Side-chain swaps in an antibody against a Clostridium DNA-packaging protein

The starting design was an antibody Fv that sat across helices and adjoining loops of its target, a DNA-packaging protein from Clostridium.

Target sequence: MLKICVWEVINIITLQEVKEYLRVDYDDEDNFLQLCIINAEGYLKDSIDNFEIKIKSERFKNKARLIMMAIIQDMFDNRDLTTKENEKYKLIVNYFLLQMKYSTYD

Starting design: VH: QVQLVQSGAEVKKPGASVKVSCKASGYFLLFEAINWVRQAPGQGLEWMGEIIIGQGVAYYDEKFQGRVTMTRDTSISTAYMELSRLRSDDTAVYYCARVVFGRDPSFDYWGQGTTVTVSS VL: DIQMTQSPSFLSASVGDRVTITCRASQSIYSELAWYQQKPEKAPKRLIYKASTLESGVPSRFSGSGSGTEFTLTISSLQPEDFATYYCQQGITDTDTFGQGTKLEIK

In silico complex, binder last:
Amino acid sequence: MLKICVWEVINIITLQEVKEYLRVDYDDEDNFLQLCIINAEGYLKDSIDNFEIKIKSERFKNKARLIMMAIIQDMFDNRDLTTKENEKYKLIVNYFLLQMKYSTYD
Amino acid sequence: QVQLVQSGAEVKKPGASVKVSCKASGYFLLFEAINWVRQAPGQGLEWMGEIIIGQGVAYYDEKFQGRVTMTRDTSISTAYMELSRLRSDDTAVYYCARVVFGRDPSFDYWGQGTTVTVSS
Amino acid sequence: DIQMTQSPSFLSASVGDRVTITCRASQSIYSELAWYQQKPEKAPKRLIYKASTLESGVPSRFSGSGSGTEFTLTISSLQPEDFATYYCQQGITDTDTFGQGTKLEIK
């Protein structure tokens, strides 16, 4: 069984950066925030063509950090919803990605 | 529709600076970047750099590093490109162009262009 | 930096002709290529992105194909308004690069 190196995942955005952005100065939410990071990155990989190549660019990496931060903030702000988290997560992230695919709003 | 409206033509002497503005007709999108591309008379398109609107972070082509500054003011939906220590070969039309980033790094809307003439 | 080379640099054609313009990248850009049309004294206009996706409002006589290092723009039946300069572009690295352009003139 091969261990997969995970520092490529950490290189996009770190837990500390997320906590600073959300102004979370306590550790009680660390596990949830790590799950948010993993899920946001996974969603971008699934939704953005050639993600693994694009992420090598510093320009794209910083764009990805901005997108991920918006997704993570939405998940954090809605962490107490009574609906199934996986279904709600997919709906919220899909909404953000639809906005990215369209250049204008009516 | 999105429109990008640029400031008017400029005539400058060598050694001066120029600051070109690019105003969006609506609000900036959360995930928007403004790129700057120039075109010397009779020549092709030359990418200068990009500013990510949400972060205010700019990336410059190596050719312009040290002479170009890209900024934005989100309160008035305006991006700026300033090029310093102008030379005669900086004479060109300067365009701003939009990327809504995610899956496609190409430019969906362009400003009308700003002619900058550098002559002694 | 990725170099983008277009051919031909100039093309003379008649209304109704089928026209093909080629763009070659110095290394693989996968399908991350855009095509722009520029008329004299006008800003460029995006025609195609991701090699083959037609921009909204662009006539279906325009099509794009290719992946990796070689790409084509095809105009199936040339119209008077299609006489312009065409540029390819990649932006998947830290530096965007354009082809040198292909000027399409009326014969």

Nothing here was measured; all structures and outcomes are computed predictions. Residues are numbered sequentially along each chain, not by an antibody scheme.

Heavy Phe31 and Phe101 rested on the target's Leu66 and Ile67. Heavy Glu50 and light Asp96 paired with target Arg59, while heavy Arg103 and light Glu32 and Lys50 met the target stretch from Ser47 to Lys54.

Trial 1 combined heavy Glu50Val and Asp104Asn. Glu50 had formed salt bridges with target Arg59 and Lys63, while Asp104 had no stable contact. The pair was predicted to be severely damaging. No reliable pose emerged, but valine cannot form those bridges, a likely cause.

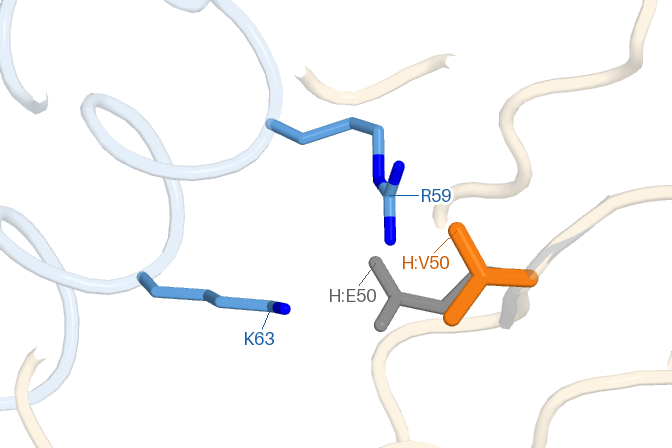
Heavy Glu50Val overlaid on the earlier pose near target Arg59 and Lys63, with the old side chain gray, the new one orange and target residues blue. In every panel, a dashed line is a polar contact in that particular model; the discussion ignores those that don't recur across predictions.

Trial 2 made heavy Phe101Asp and Asp104Gly. Of the old residues, only Phe101 had steady partners, target Lys63, Leu66 and Ile67. The swaps were expected to reduce affinity. The pose was uncertain, though a carboxylate probably suits this largely nonpolar patch poorly.

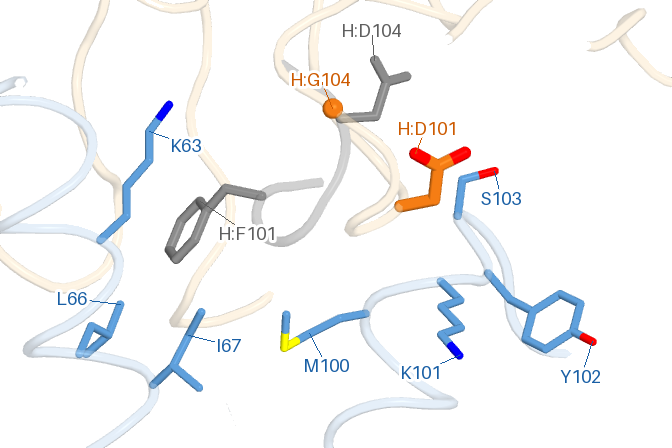
Heavy Phe101Asp and Asp104Gly overlaid on the earlier pose near target Lys63, Leu66, Ile67 and Met100.

In trial 3, heavy Phe101Tyr added a hydroxyl to that same ring. This was predicted to impair binding. The antibody could not be placed reliably, so the cost of burying a polar group is only a possible explanation.

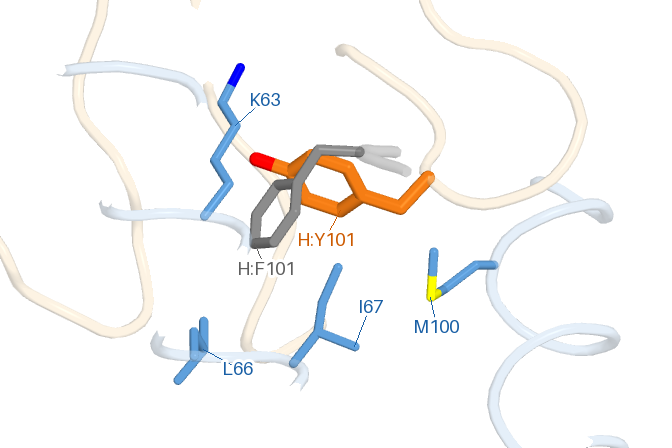
Heavy Phe101Tyr overlaid on the earlier pose near target Lys63, Leu66 and Ile67.

Trial 4 paired heavy Phe31Leu with Tyr59Asp. Phe31 had covered target Leu66, Ile67, Ala70 and Met100, and Tyr59 had lain along target Glu58, Arg59 and Asn62, hydrogen bonding to the last. The combination was predicted to be damaging. It gave no dependable pose, and losing either ring could have cost packing.

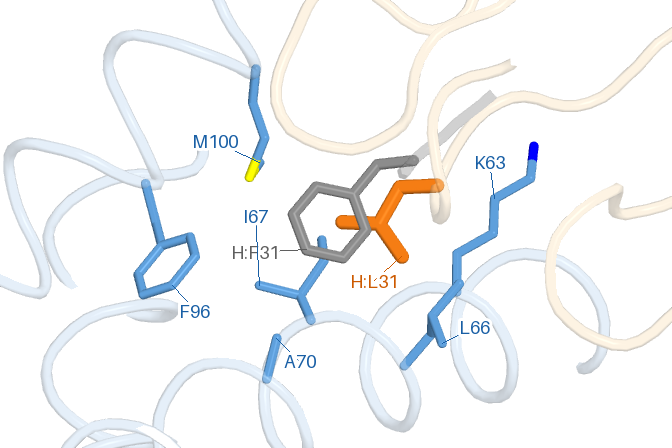
Heavy Phe31Leu overlaid on the earlier pose near target Leu66, Ile67, Ala70 and Met100.

Trial 5 tried heavy Gln55Arg with Tyr59Phe, which removed the hydroxyl from that tyrosine. Gln55 had touched target Asn62 and Leu66 and bonded to the Asn62 backbone. The swaps were predicted to be tolerated, without gain, and were not kept. Arg55 bonded to Asn62 but approached the like charge of target Arg65. Phe59 retained the tyrosine's packing, suggesting that the ring matters more than its hydroxyl.

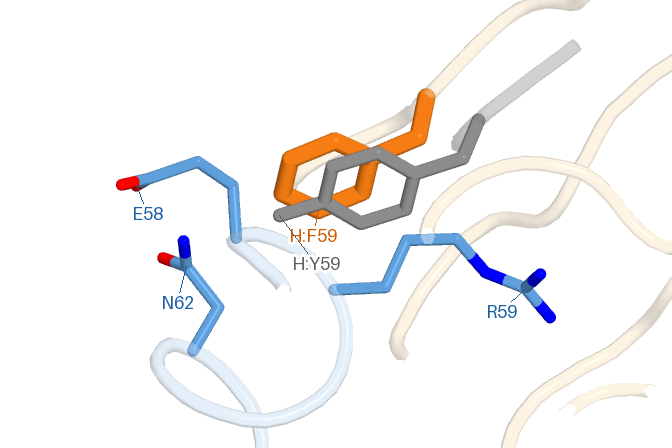
Heavy Tyr59Phe beside target Glu58, Arg59 and Asn62.

Trial 6 shortened the same glutamine with heavy Gln55Asn and added light Lys50Asn, replacing a lysine that had a salt bridge to target Asp49. Together they were predicted to improve binding, giving the best design so far. Heavy Asn55 only grazed target Asn62, and light Asn50 had no lasting partner. Elsewhere, heavy Tyr59 gained a bond to the target's Glu58 backbone and light Ile92 met target Ile53, so the benefit may have been indirect.

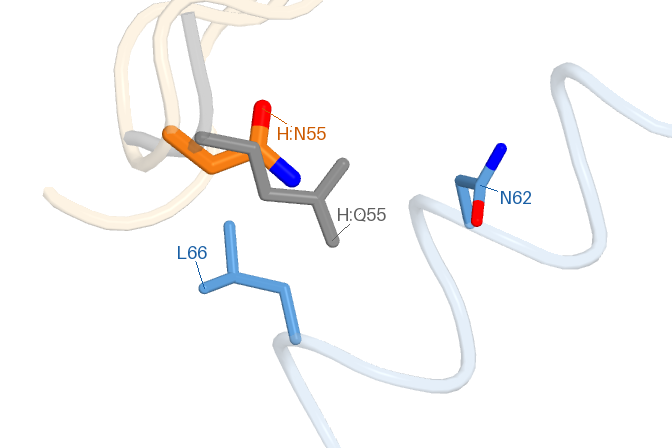
Heavy Gln55Asn beside target Asn62 and Leu66.

Trial 7 introduced heavy Leu29Thr and Phe101Glu. Leu29 had touched target Ser103, and Phe101 target Lys63 and Ile67. Affinity was expected to fall. Thr29 lost contact, while Glu101 formed a salt bridge with Lys63 but left Ile67. The new charge pair apparently could not repay the lost packing.

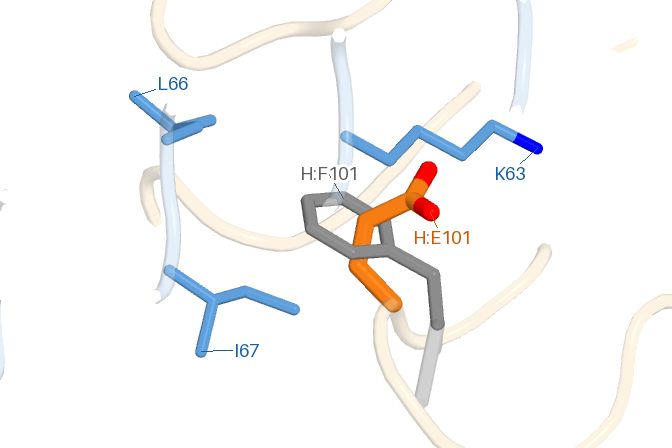
Heavy Phe101Glu beside target Lys63, Leu66 and Ile67.

Trial 8 made heavy Ala33Ser and Arg103Asp. Ala33 had brushed target Lys63, and Arg103 had bonded through its backbone to target Lys54 while lying against the like charge of target Lys101. The pair was predicted to be advantageous and was carried forward. Ser33 remained peripheral, but Asp103 gained a salt bridge to Lys54 and a bond to the target's Asp49 backbone. Trading repulsion for attraction plausibly helped, despite the nearby Asp49 carboxylate, though neither swap was tested alone.

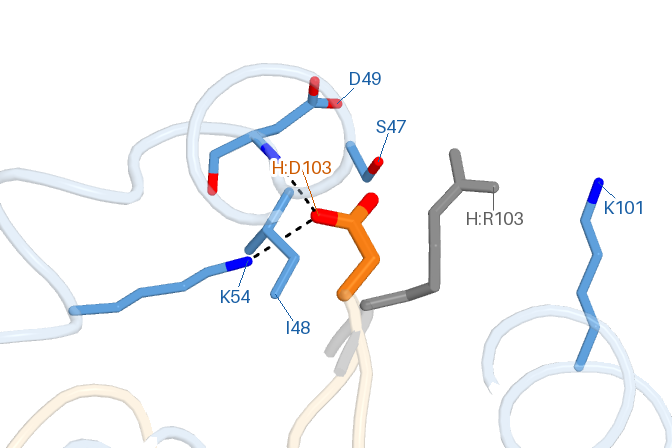
Heavy Arg103Asp beside target Asp49, Lys54 and Lys101.

Trial 9 combined heavy Tyr59Trp and Phe101Ser. Tyr59 had bonded to target Glu58 and Asn62, and Phe101 now nestled among target Phe60, Lys63, Ala64, Ile67 and Met100. These swaps were predicted to impair binding. Trp59 made neither hydrogen bond and Ser101 scarcely reached Lys63, so either loss could be responsible.

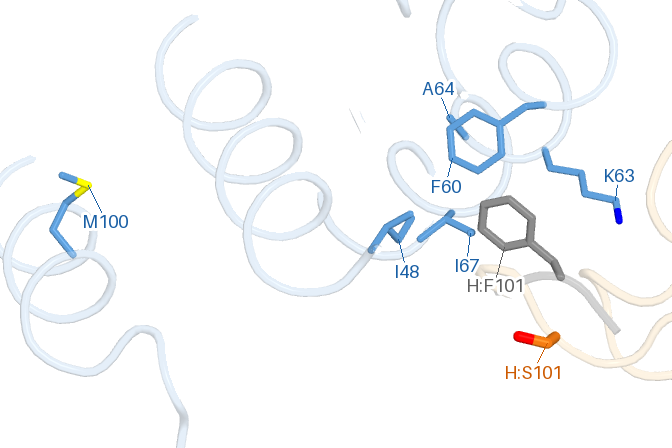
Heavy Phe101Ser beside target Phe60, Lys63, Ala64, Ile67 and Met100.

In trial 10, heavy Val100Gln replaced a residue resting on target Met100. It was predicted to be neutral and was not retained. Gln100 found no steady partner, suggesting that the valine's contact contributed little.

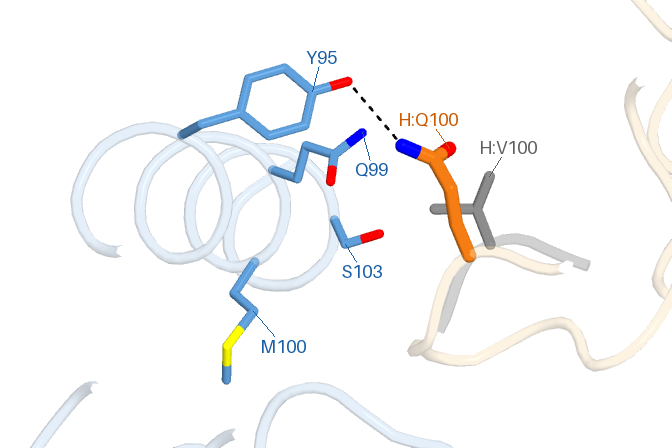
Heavy Val100Gln beside target Gln99 and Met100.

Trial 11 tested light Asp94Lys. The aspartate had hydrogen bonded to target Ser57 and the backbone of Glu58 and Arg59. The swap was expected to reduce affinity. Lys94 kept only its own backbone bond to Arg59. Aspartate can accept bonds from exposed amides at the start of a helix, a role lysine presumably could not fill.

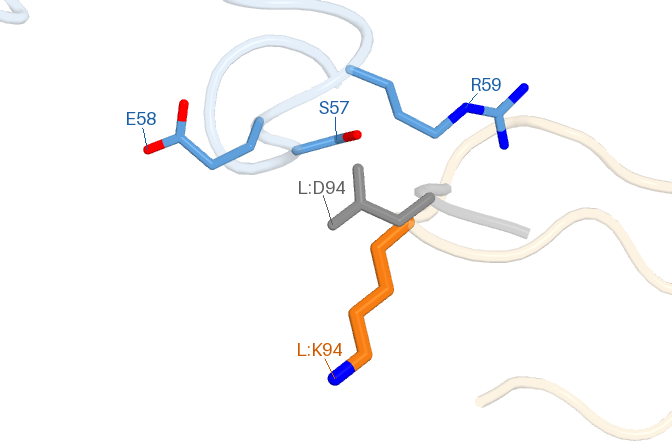
Light Asp94Lys beside target Ser57, Glu58 and Arg59.

Trial 12, light Asn50Lys, returned the starting residue to a position that now lacked stable contacts. Binding was predicted to improve, and this became the best design so far. Lys50 regained its salt bridge to target Asp49, apparently outweighing repulsion from target Lys54. This hints that heavy Gln55Asn drove the gain in trial 6, although the surroundings had since changed.

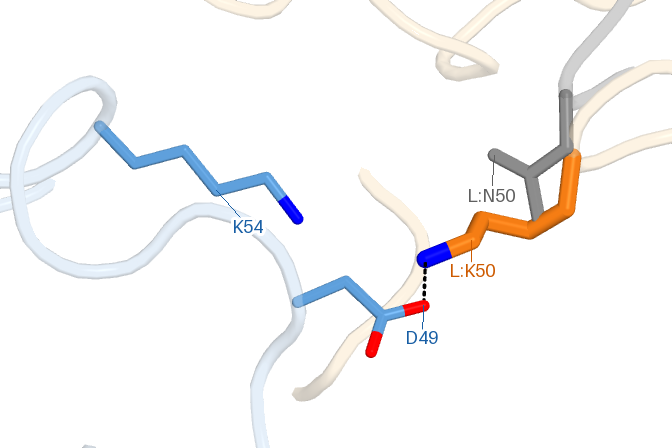
Light Asn50Lys beside target Asp49 and Lys54.

Trial 13 used heavy Glu50Gln to neutralize the partner of target Arg59 and Lys63. The swap was predicted to be damaging. Gln50 still touched Arg59 and hydrogen bonded to Lys63, but both salt bridges were gone. Because the two side chains are similar in shape, charge was probably what mattered.

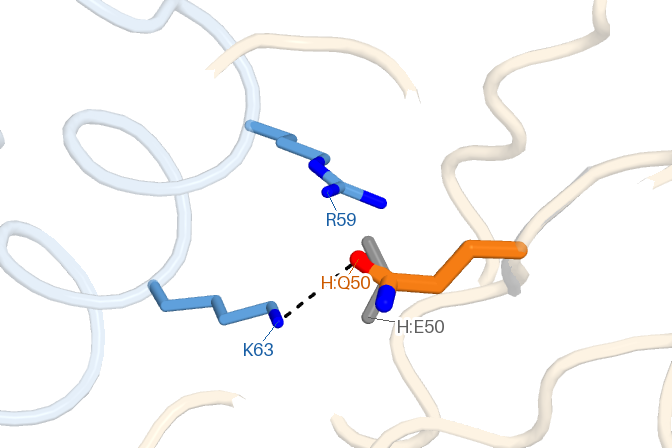
Heavy Glu50Gln near target Arg59 and Lys63, with the old binder overlaid on the new pose.

In trial 14, heavy Ile52Trp enlarged a side chain lying against target Asn62 and Lys63. Lower affinity was expected. Trp52 touched target Lys63 and Leu66, and heavy Phe101 gained packing, so the contacts do not readily explain the result.

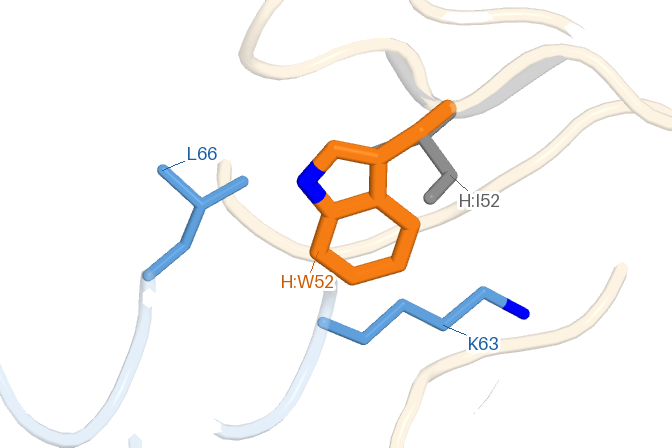
Heavy Ile52Trp near target Lys63 and Leu66, with the old binder overlaid on the new pose.

Trial 15 made light Gly91Glu, where glycine had only skimmed target Arg59. This was predicted to impair binding. Glu91 made no steady contact, and heavy Asp103 lost both its links to target Lys54. The added bulk and charge may have disturbed the neighboring heavy loop.

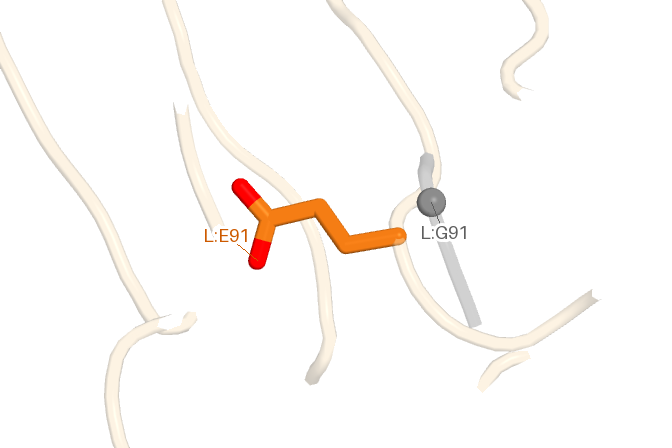
Light Gly91Glu, with the old binder overlaid on the new pose and no target residue near enough to draw.

Trial 16 joined heavy Asp103Glu with light Thr93Val. Asp103 had engaged target Ile48, Asp49 and Lys54, and the Thr93 backbone had bonded to target Arg59. The pair was predicted to be damaging. Glu103 was left only with the like charge of Asp49 nearby, while Val93 lost the backbone bond and just brushed target Ser57. Either change might have contributed.

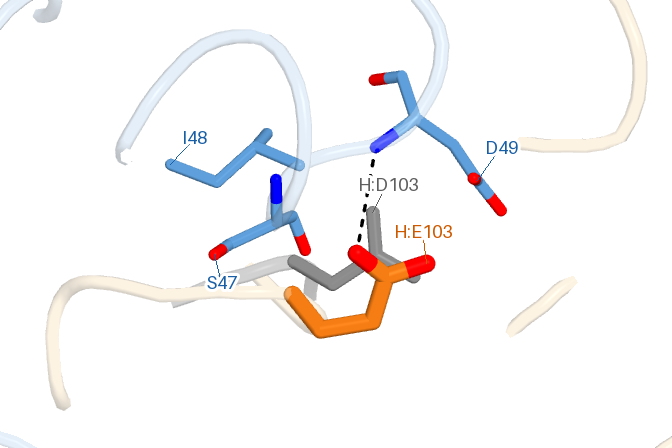
Heavy Asp103Glu near target Ser47, Ile48 and Asp49, with the old binder overlaid on the new pose.

Trial 17 lengthened the same aspartate by itself, with heavy Asp103Glu. This too was expected to reduce affinity. Glu103 kept its backbone bond to target Lys54 but lost the salt bridge and the bond to target Asp49, whose charge stayed close. The extra carbon likely put the carboxylate out of position.

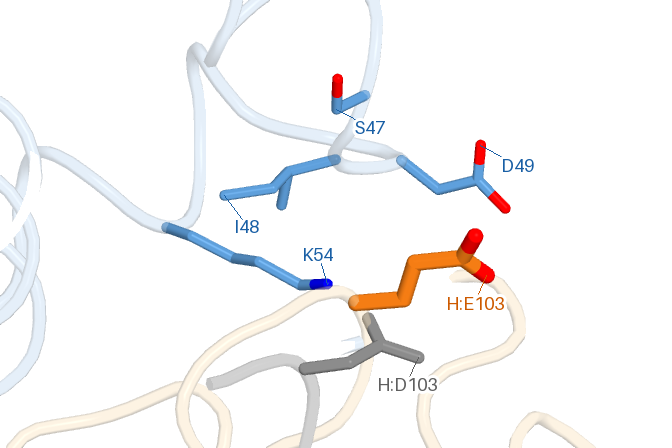
Heavy Asp103Glu beside target Ile48, Asp49 and Lys54.

The best design overall came from trial 12 and differed from the start by heavy Ala33Ser, Gln55Asn and Arg103Asp. It was predicted to bind far better than the start, with moderate confidence in the modelled interface.

Final design: VH: QVQLVQSGAEVKKPGASVKVSCKASGYFLLFESINWVRQAPGQGLEWMGEIIIGNGVAYYDEKFQGRVTMTRDTSISTAYMELSRLRSDDTAVYYCARVVFGDDPSFDYWGQGTTVTVSS VL: DIQMTQSPSFLSASVGDRVTITCRASQSIYSELAWYQQKPEKAPKRLIYKASTLESGVPSRFSGSGSGTEFTLTISSLQPEDFATYYCQQGITDTDTFGQGTKLEIK

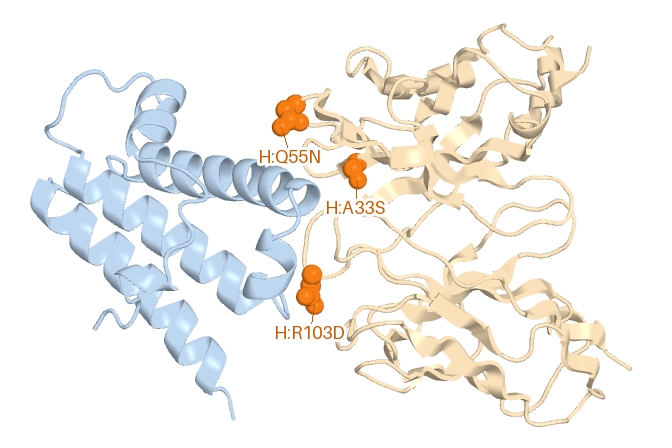
The whole final complex, with the target pale blue, the binder pale orange and side chains that differ from the start as orange spheres.

Against this target, the predictions favor well-placed charges beside a nonpolar patch. They prefer glutamate at heavy 50 for target Arg59 and Lys63, a short aspartate at heavy 103 for target Lys54, aspartate at light 94 for the target backbone at Glu58 and Arg59, and lysine at light 50 for target Asp49. Phenylalanine at heavy 101 suits target Leu66 and Ile67. On the weaker evidence of paired swaps, they also favor phenylalanine at heavy 31, asparagine at heavy 55, and tyrosine or phenylalanine at heavy 59. They disfavor removing those charges, making heavy 101 polar, lengthening the acid at heavy 103, and placing tryptophan at heavy 52 or glutamate at light 91.